The starting design is a 91-residue minibinder that rests its second and third helices against UPF0147 protein LS215_1454 from Saccharolobus islandicus. Every structure and binding effect described here is a computational prediction, not a measurement.

Target sequence: MSMPYDNEAKIKQAVILLQKIVNDTSVPRNIRRAATDAIRNLQDLGLSPAVRAANAIGILEDISQDPNMPTHARISIWNVVSILETVKD

Starting design: GYDAAREELEELADLKERAKGDPALQREFLRRIKAFRRAIFRALVAKVRERRERGPGVVNPAFEREIAELAEIDDAAFSLFREFIQRYGNQ

Predicted starting complex, target first:
């Protein structure tokens, strides 16, 4: 059973990393929008941490296919998803 | 270690060139390149997670070379996909 502070700390870390993408004007608008949507899912307290993480991962994996994604944003997404995959109920 | 992935990348590059003027091969390329890129994405995420789980400390050069190799494959696949979209997606 995962400790509640571990899950919320991981989600907070993921949000911090995603916020850097949201605030980076060198990243295309549709990609920044996907990062915003992922953050909104991560902060939906009506859902368990694992469900929030799974929803965000889906958004991020889909946008990782975008041919206009800059290299630094791709790397950030790998790190974010690697954190979120460890979120367990 | 990633010989099978590099072979698939070479097959995708060949398929991309053969797909000129052939909508069926273009659809096949899109299907295969997207599936391949998702597989590489999952592999990279797994390696990045494993690196984090090892914690701060001694860098493992062989492990870092694996990540670098996957990243090179990802970059090559990304370039193939972008070139395809630029060449055929506007026409």
């Amino acid at each position: 059973m995962s400790m509640p502070y571990d899950n919320e700390a991981k989600i907070k870390q993921a949000v911090i990393l995603l916020q850097k993408i949201v605030n980076d004007t060198s990243v295309p608008r549709n990609i920044r929008r996907a990062a915003t949507d992922a953050i909104r899912n991560l902060q939906d307290l009506g859902l368990s941490p694992a469900v929030r993480a799974a929803n965000a991962i889906g958004i991020l994996e889909d946008i990782s296919q975008d041919p206009n994604m800059p290299t630094h944003a791709r790397i950030s997404i790998w790190n974010v998803v690697s954190i979120l995959e460890t979120v367990k109920d | 270690g990633y010989d099978a992935a590099r072979e698939e990348l070479e097959e995708l590059a060949d398929l991309k060139e053969r797909a000129k003027g052939d909508p069926a091969l273009q659809r096949e390329f899109l299907r295969r390149i997207k599936a391949f890129r998702r597989a590489i994405f999952r592999a990279l995420v797994a390696k990045v997670r494993e690196r984090r789980e090892r914690g701060p400390g001694v860098v493992n050069p062989a492990f870092e070379r694996e990540i670098a190799e996957l990243a090179e494959i990802d970059d090559a696949a990304f370039s193939l996909f972008r070139e395809f979209i630029q060449r055929y997606g506007n026409q």

Target residues are always marked as such; all others are the binder's. At one end of helix 2, Arg37 hydrogen-bonds to the backbone of target Ser64 and Gln65, while Arg38 and Arg42 form salt bridges with target Glu61. In the middle, Phe41, Leu44 and Val45 lie against target Trp78. Farther along, Val48, Arg49 and Arg52 meet the surface around target Ser82. From helix 3, Ala71 touches target Trp78, Asp74 and Asp75 pair with target Arg74, and Phe78 and Phe81 cover target Pro67 in a loop.

## Mutant 1

Would the p.Asp75Ser mutant be predicted to bind less well than the starting design?

Result: Yes, less well. Asp75 forms a salt bridge with target Arg74, whereas the shorter, neutral serine only grazes it. Losing that charge pair is the likely cost, and the starting design stays.

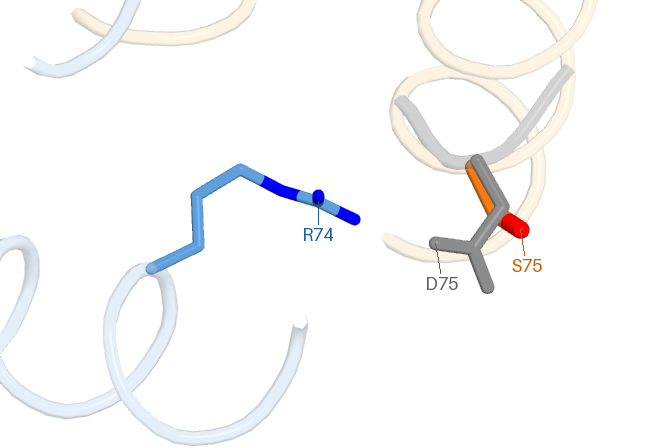
The p.Asp75Ser edit beside target Arg74, with the old side chain gray, the new one orange and the target's residues blue. Here and below, any dashes link polar atoms that lie close in one sampled model; a bond that most other predictions lack is treated as absent in the text.

## Mutant 2

Does predicted binding rise after p.Val45Leu, p.Arg49Tyr and p.Phe78Thr?

Result: No, it falls sharply. The binder shifts, with Leu45 leaving target Val81 and Ser82, and Tyr49 meeting target Trp78 and Asn79 in place of the salt bridge to target Glu85. Thr78 keeps target Pro67 but loses target Arg74. The new shapes on helix 2 may not fit the original pose, though no edit can be blamed alone.

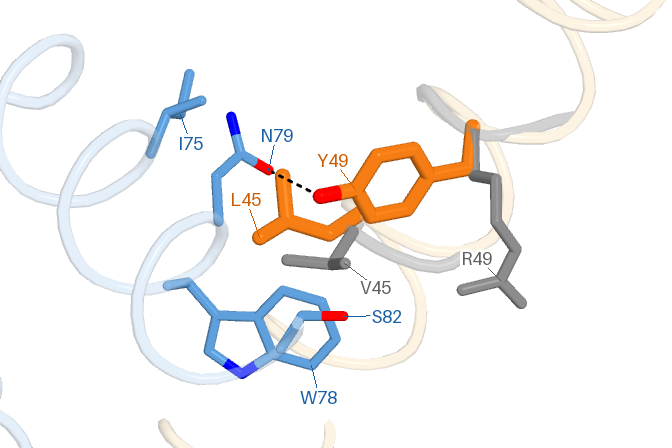
The p.Val45Leu and p.Arg49Tyr edits near target Ile75, Trp78 and Asn79, with the old binder laid onto the new pose.

## Mutant 3

Do p.Lys34Ser, p.Phe41Ile and p.Arg52Ile impair predicted binding?

Result: Yes, severely. The binder can no longer be placed reliably. Among these helix 2 residues, Lys34 hardly reached the target, Arg52 met target Ser82 and Ile83, and Phe41 spanned target Glu61, Ser64, Ile77, Trp78 and Val81. Losing that broad ring is a plausible cause, but is not tested alone.

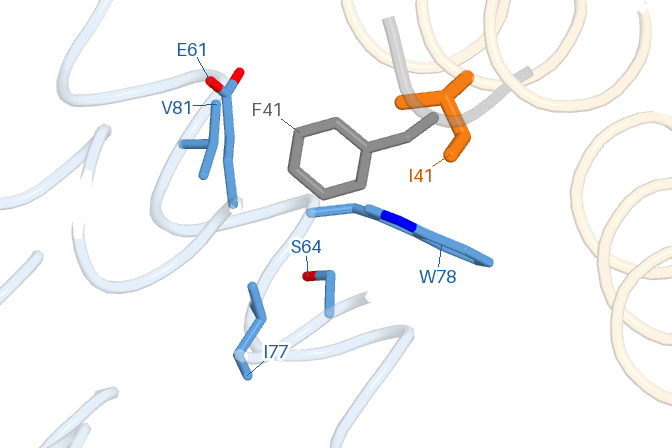
The p.Phe41Ile edit with target Glu61, Ser64, Ile77, Trp78 and Val81.

## Mutant 4

With p.Arg52Ser, p.Asp75Glu and p.Phe78Glu, should we expect weaker binding than from the best design so far?

Result: Yes, far weaker. Ser52 loses arginine's hold on target Ser82 and Ile83. Glu75 keeps its charge but not its salt bridge to target Arg74, which pairs with Glu78 instead. That new pair apparently cannot offset the losses, including the ring against target Pro67.

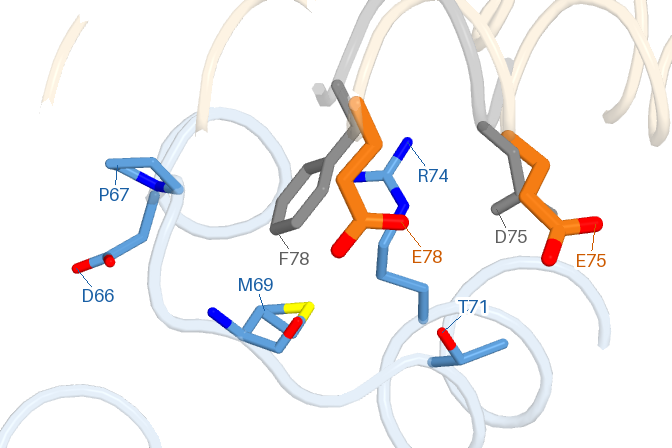
The p.Phe78Glu and p.Asp75Glu edits near target Pro67, Thr71 and Arg74.

## Mutant 5

Does computed binding rise after p.Lys34Tyr, p.Arg37Tyr and p.Phe41Asn?

Result: No, it drops steeply. No dependable pose emerges, so the new contacts are unknown. Beyond the peripheral Lys34, the edits remove the arginine that bonds to the target's backbone and the ring beside target Trp78. Either loss could matter.

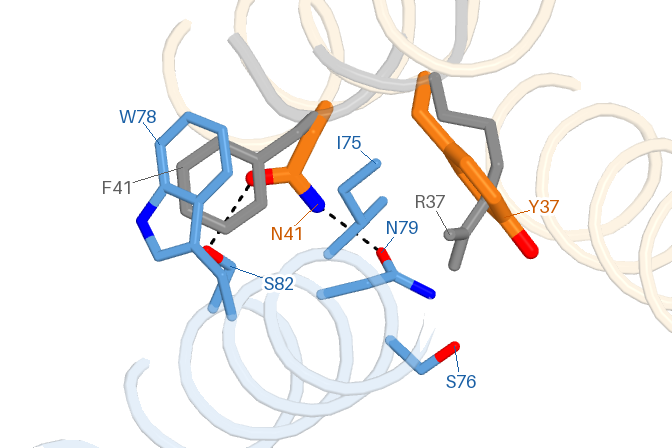
The p.Phe41Asn and p.Arg37Tyr edits with target Ile75, Trp78 and Ser82, the old binder laid onto the new pose.

## Mutant 6

Do p.Arg38Gln, p.Val48Leu and p.Arg52Ala impair modelled binding?

Result: Yes, it is impaired. Gln38 trades salt bridges with target Glu61 and Asp62 for a hydrogen bond to target Gln65. Leu48 reaches target Trp78 in place of target Ser82, and Ala52 loses steady contact altogether. The losses seem to outweigh any gain, and the starting design still stands.

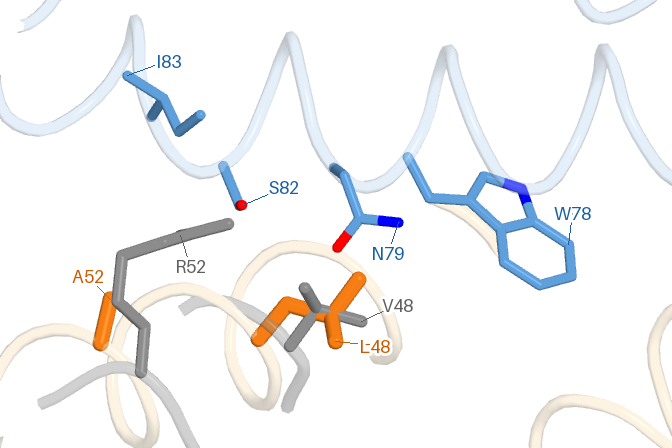
The p.Val48Leu and p.Arg52Ala edits with target Trp78, Asn79, Ser82 and Ile83.

## Mutant 7

Would a mutant carrying p.Val48Leu, p.Arg54Gln and p.Phe81Glu be predicted to bind less well than the best design so far?

Result: No, it is predicted to bind far better. Leu48 again reaches target Trp78 while keeping target Asn79. Position 54 has no lasting contact either way, and Glu81 only brushes target Pro67, where the ring rested. Extra hydrophobic cover on the tryptophan is an appealing explanation, but the same leucine appears in mutant 6 and is never tested alone. All three edits carry forward.

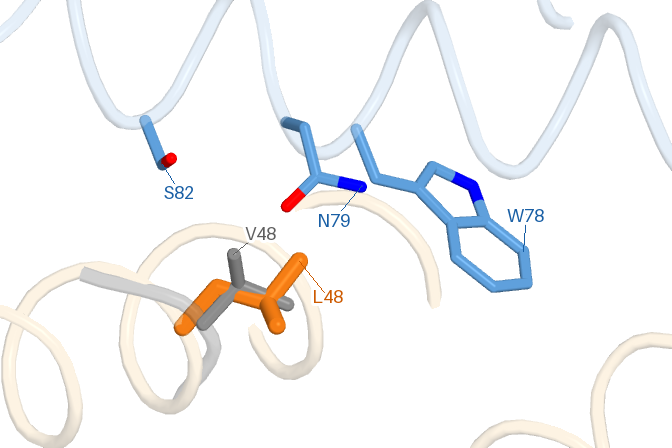
The p.Val48Leu edit with target Trp78, Asn79 and Ser82.

## Mutant 8

Does predicted binding rise after p.Arg49Lys?

Result: No, it stays about flat. Lysine gives up the salt bridge to target Glu85 but lies against that residue and target Thr86. This charge pair on helix 2 therefore seems dispensable. The edit is not kept.

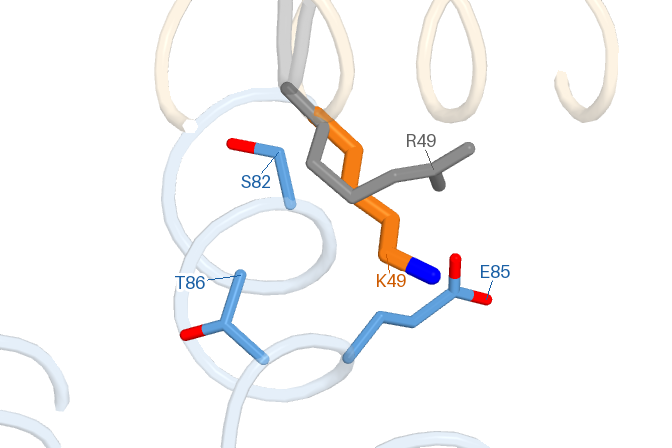
The p.Arg49Lys edit with target Ser82, Glu85 and Thr86.

## Mutant 9

Does p.Arg38Gln alone impair computed binding?

Result: No, it is left essentially intact. A hydrogen bond to target Gln65 replaces the salt bridge to target Glu61, apparently a fair exchange. This turns suspicion in mutant 6 toward p.Arg52Ala, although the backgrounds differ. Arg38 stays.

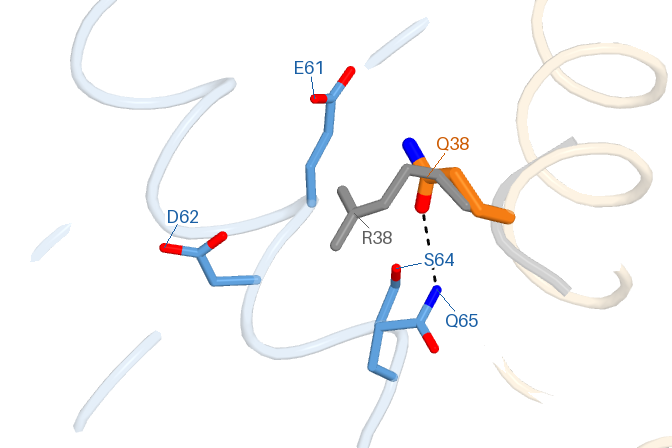
The p.Arg38Gln edit with target Glu61, Asp62, Ser64 and Gln65.

## Mutant 10

Would the p.Arg52Tyr mutant be expected to bind less well than the best design so far?

Result: No, it is expected to bind slightly better. Tyrosine loses the hydrogen bond to target Ser82, keeps target Ile83, and adds contact with target Thr86 and a hydrogen bond to target Gln13. A ring with a polar tip may suit this mixed surface. The edit carries forward.

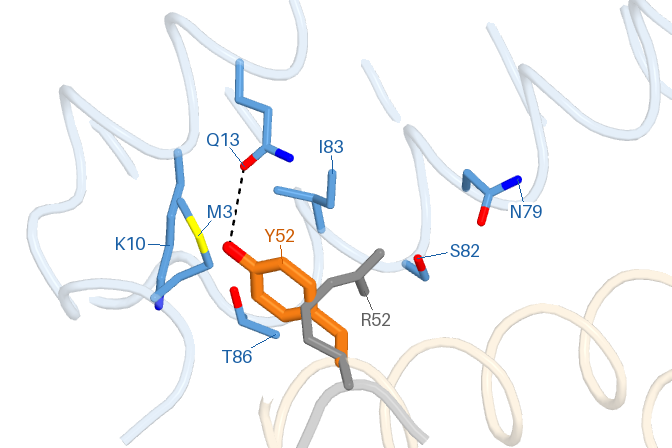
The p.Arg52Tyr edit with target Gln13, Ser82, Ile83 and Thr86.

## Mutant 11

Does modelled binding rise after p.Tyr52Leu, p.Phe78Arg and p.Glu81Tyr?

Result: No, it stays roughly level. Leu52 loses the bond to target Gln13 but sits against target Ser82 and Ile83, while Tyr81 preserves contact with target Pro67. Arg78 gains a hydrogen bond to that proline's backbone but brings positive charge close to target Arg74. Gains and costs may cancel, and no edit is kept.

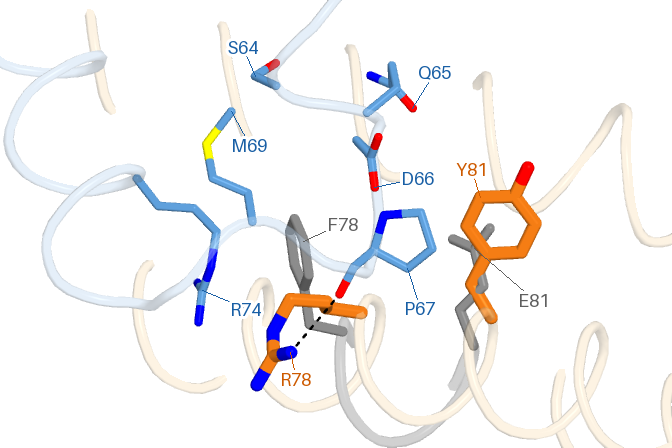
The p.Phe78Arg and p.Glu81Tyr edits near target Pro67, Met69 and Arg74.

## Mutant 12

Do p.Val45Met, p.Glu53Arg and p.Arg82Phe impair predicted binding?

Result: Yes, heavily. The mutant has no trustworthy pose. Before the edits, Val45 nestled against target Val81, Ser82 and Glu85, Glu53 touched target Thr86, and Arg82 on helix 3 hydrogen-bonded to target Pro67 and Asn68. Mutant 2 also enlarges position 45 and fares badly, which suggests crowding, though both mutants carry other edits.

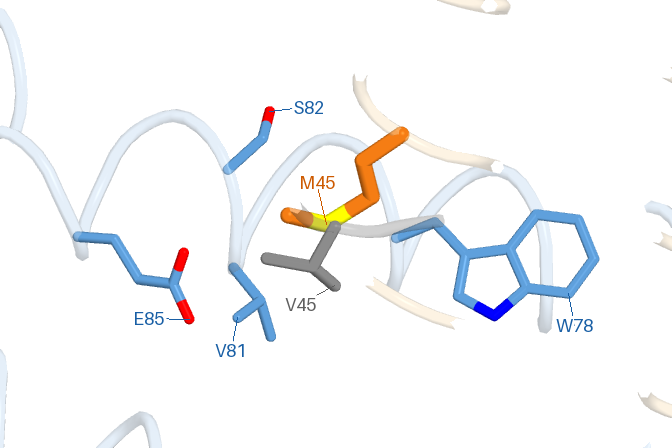
The p.Val45Met edit with target Trp78, Val81, Ser82 and Glu85.

## Mutant 13

Would p.Arg38Lys, p.Ala71Phe and p.Arg82Leu give weaker predicted binding than the best design so far?

Result: Yes, much weaker. Lys38 loses the salt bridges to target Glu61 and Asp62, and Leu82 loses the hydrogen bonds to the target's loop. Phe71 adds target Thr71 and Ile75 to alanine's contact with target Trp78. More contact need not mean a better fit: the ring may be too bulky, though its effect is not isolated.

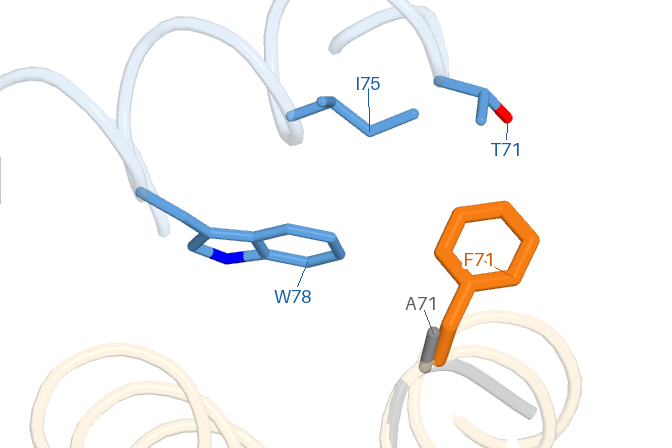
The p.Ala71Phe edit with target Thr71, Ile75 and Trp78.

## Mutant 14

Does computed binding rise after p.Tyr52Ile, p.Phe78Asn and p.Arg82Tyr?

Result: Yes, it rises. Ile52 gives up target Gln13 and settles against target Ser82 and Ile83, while Tyr82 loses arginine's hydrogen bonds and only skims the loop. Asn78 keeps contact with target Pro67 and Arg74 and bonds to the proline's backbone. Making that bond without the positive charge of Arg78 may help, but the credit belongs to the group. All three edits carry forward.

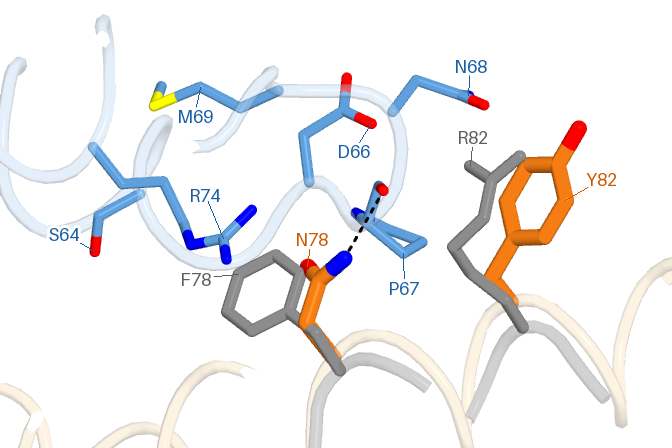
The p.Phe78Asn and p.Arg82Tyr edits near target Pro67, Asn68 and Arg74.

## Mutant 15

Does p.Arg37Asn impair modelled binding?

Result: Yes, greatly. Arg37 reaches the backbone of target Ser64 and Gln65, whereas asparagine scarcely meets the latter. Neighbouring Arg38 also loses its salt bridges. Arginine's reach and hydrogen bonds appear to outweigh any repulsion from nearby target Arg74, and Arg37 stays.

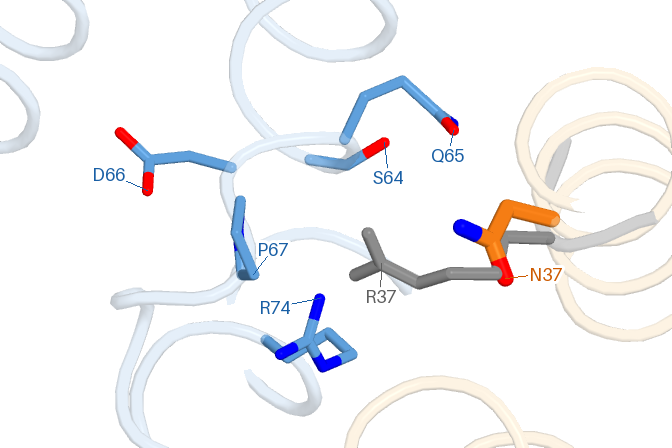
The p.Arg37Asn edit near target Ser64, Gln65 and Arg74.

## Mutant 16

With p.Phe41Tyr, p.Arg51Met and p.Tyr82Val, should we expect weaker binding than from the best design so far?

Result: No, predicted binding is about the same. Tyr41 loses target Val81 but still covers target Glu61, Ser64 and Trp78, suggesting that either ring can serve. Position 51 goes from grazing target Asn79 to no stable contact, and Val82 rests more fully on target Pro67. The edits are not kept.

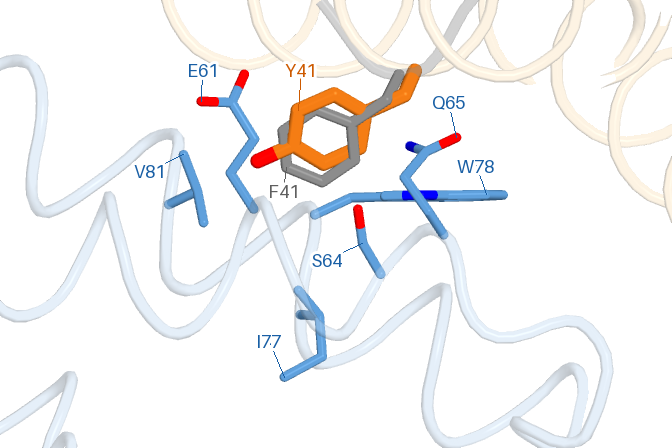
The p.Phe41Tyr edit with target Glu61, Ser64, Trp78 and Val81.

## Mutant 17

Does predicted binding rise after p.Asp74Gln?

Result: No, it falls a long way. No reliable pose remains. Asp74 both pairs with target Arg74 and lies against target Trp78, and a longer, uncharged glutamine probably cannot fill that double role. Asp74 stays.

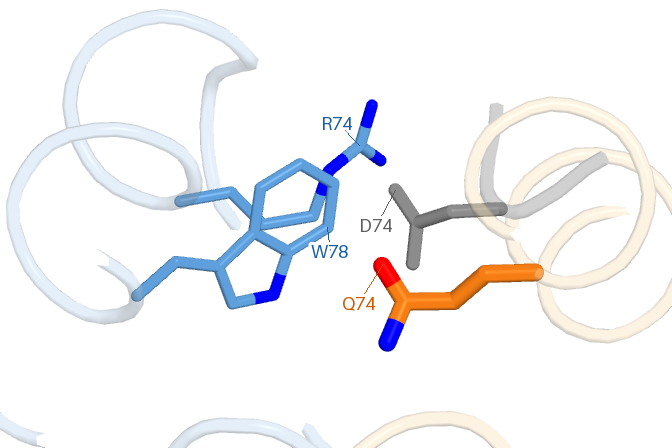
The p.Asp74Gln edit with target Arg74 and Trp78.

## What the target wants

The best design overall is mutant 14, predicted to bind far better than the start. It carries p.Val48Leu, p.Arg52Ile, p.Arg54Gln, p.Phe78Asn, p.Phe81Glu and p.Arg82Tyr.

Final design: GYDAAREELEELADLKERAKGDPALQREFLRRIKAFRRAIFRALVAKLRERIEQGPGVVNPAFEREIAELAEIDDAANSLEYEFIQRYGNQ

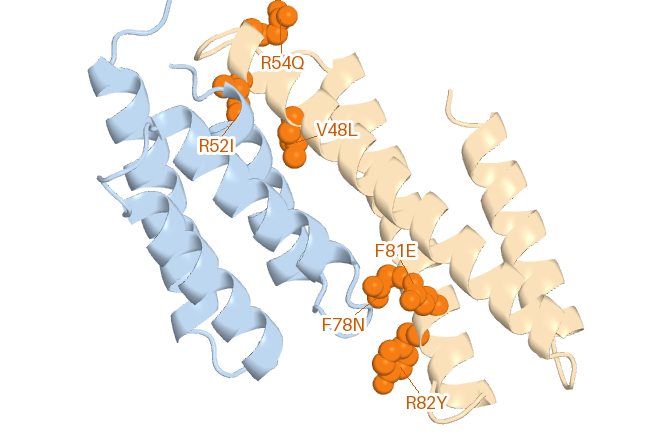
The whole final complex, with the target pale blue, the binder pale orange and side chains that differ from the start as orange spheres.

The clearest evidence comes from single edits. The predictions favor aspartates at binder positions 74 and 75, facing target Arg74, and a long hydrogen-bond donor, Arg37, reaching the backbone of target Ser64 and Gln65. The salt bridges from positions 38 and 49 appear more negotiable.

Grouped edits give more tentative guidance. Around target Trp78 and Val81, the predictions favor a hydrophobic patch with an aromatic ring at 41, a compact valine at 45, leucine at 48 and a small residue at 71, alongside the unvaried Leu44. Position 52 does best when large enough to reach target Ile83, and position 78 with a neutral donor for the backbone of target Pro67. The changes to avoid, on these predictions, are neutralizing the two aspartates, shortening Arg37, removing the ring at 41, trimming 52 to a stub and adding bulk at 45 or 71.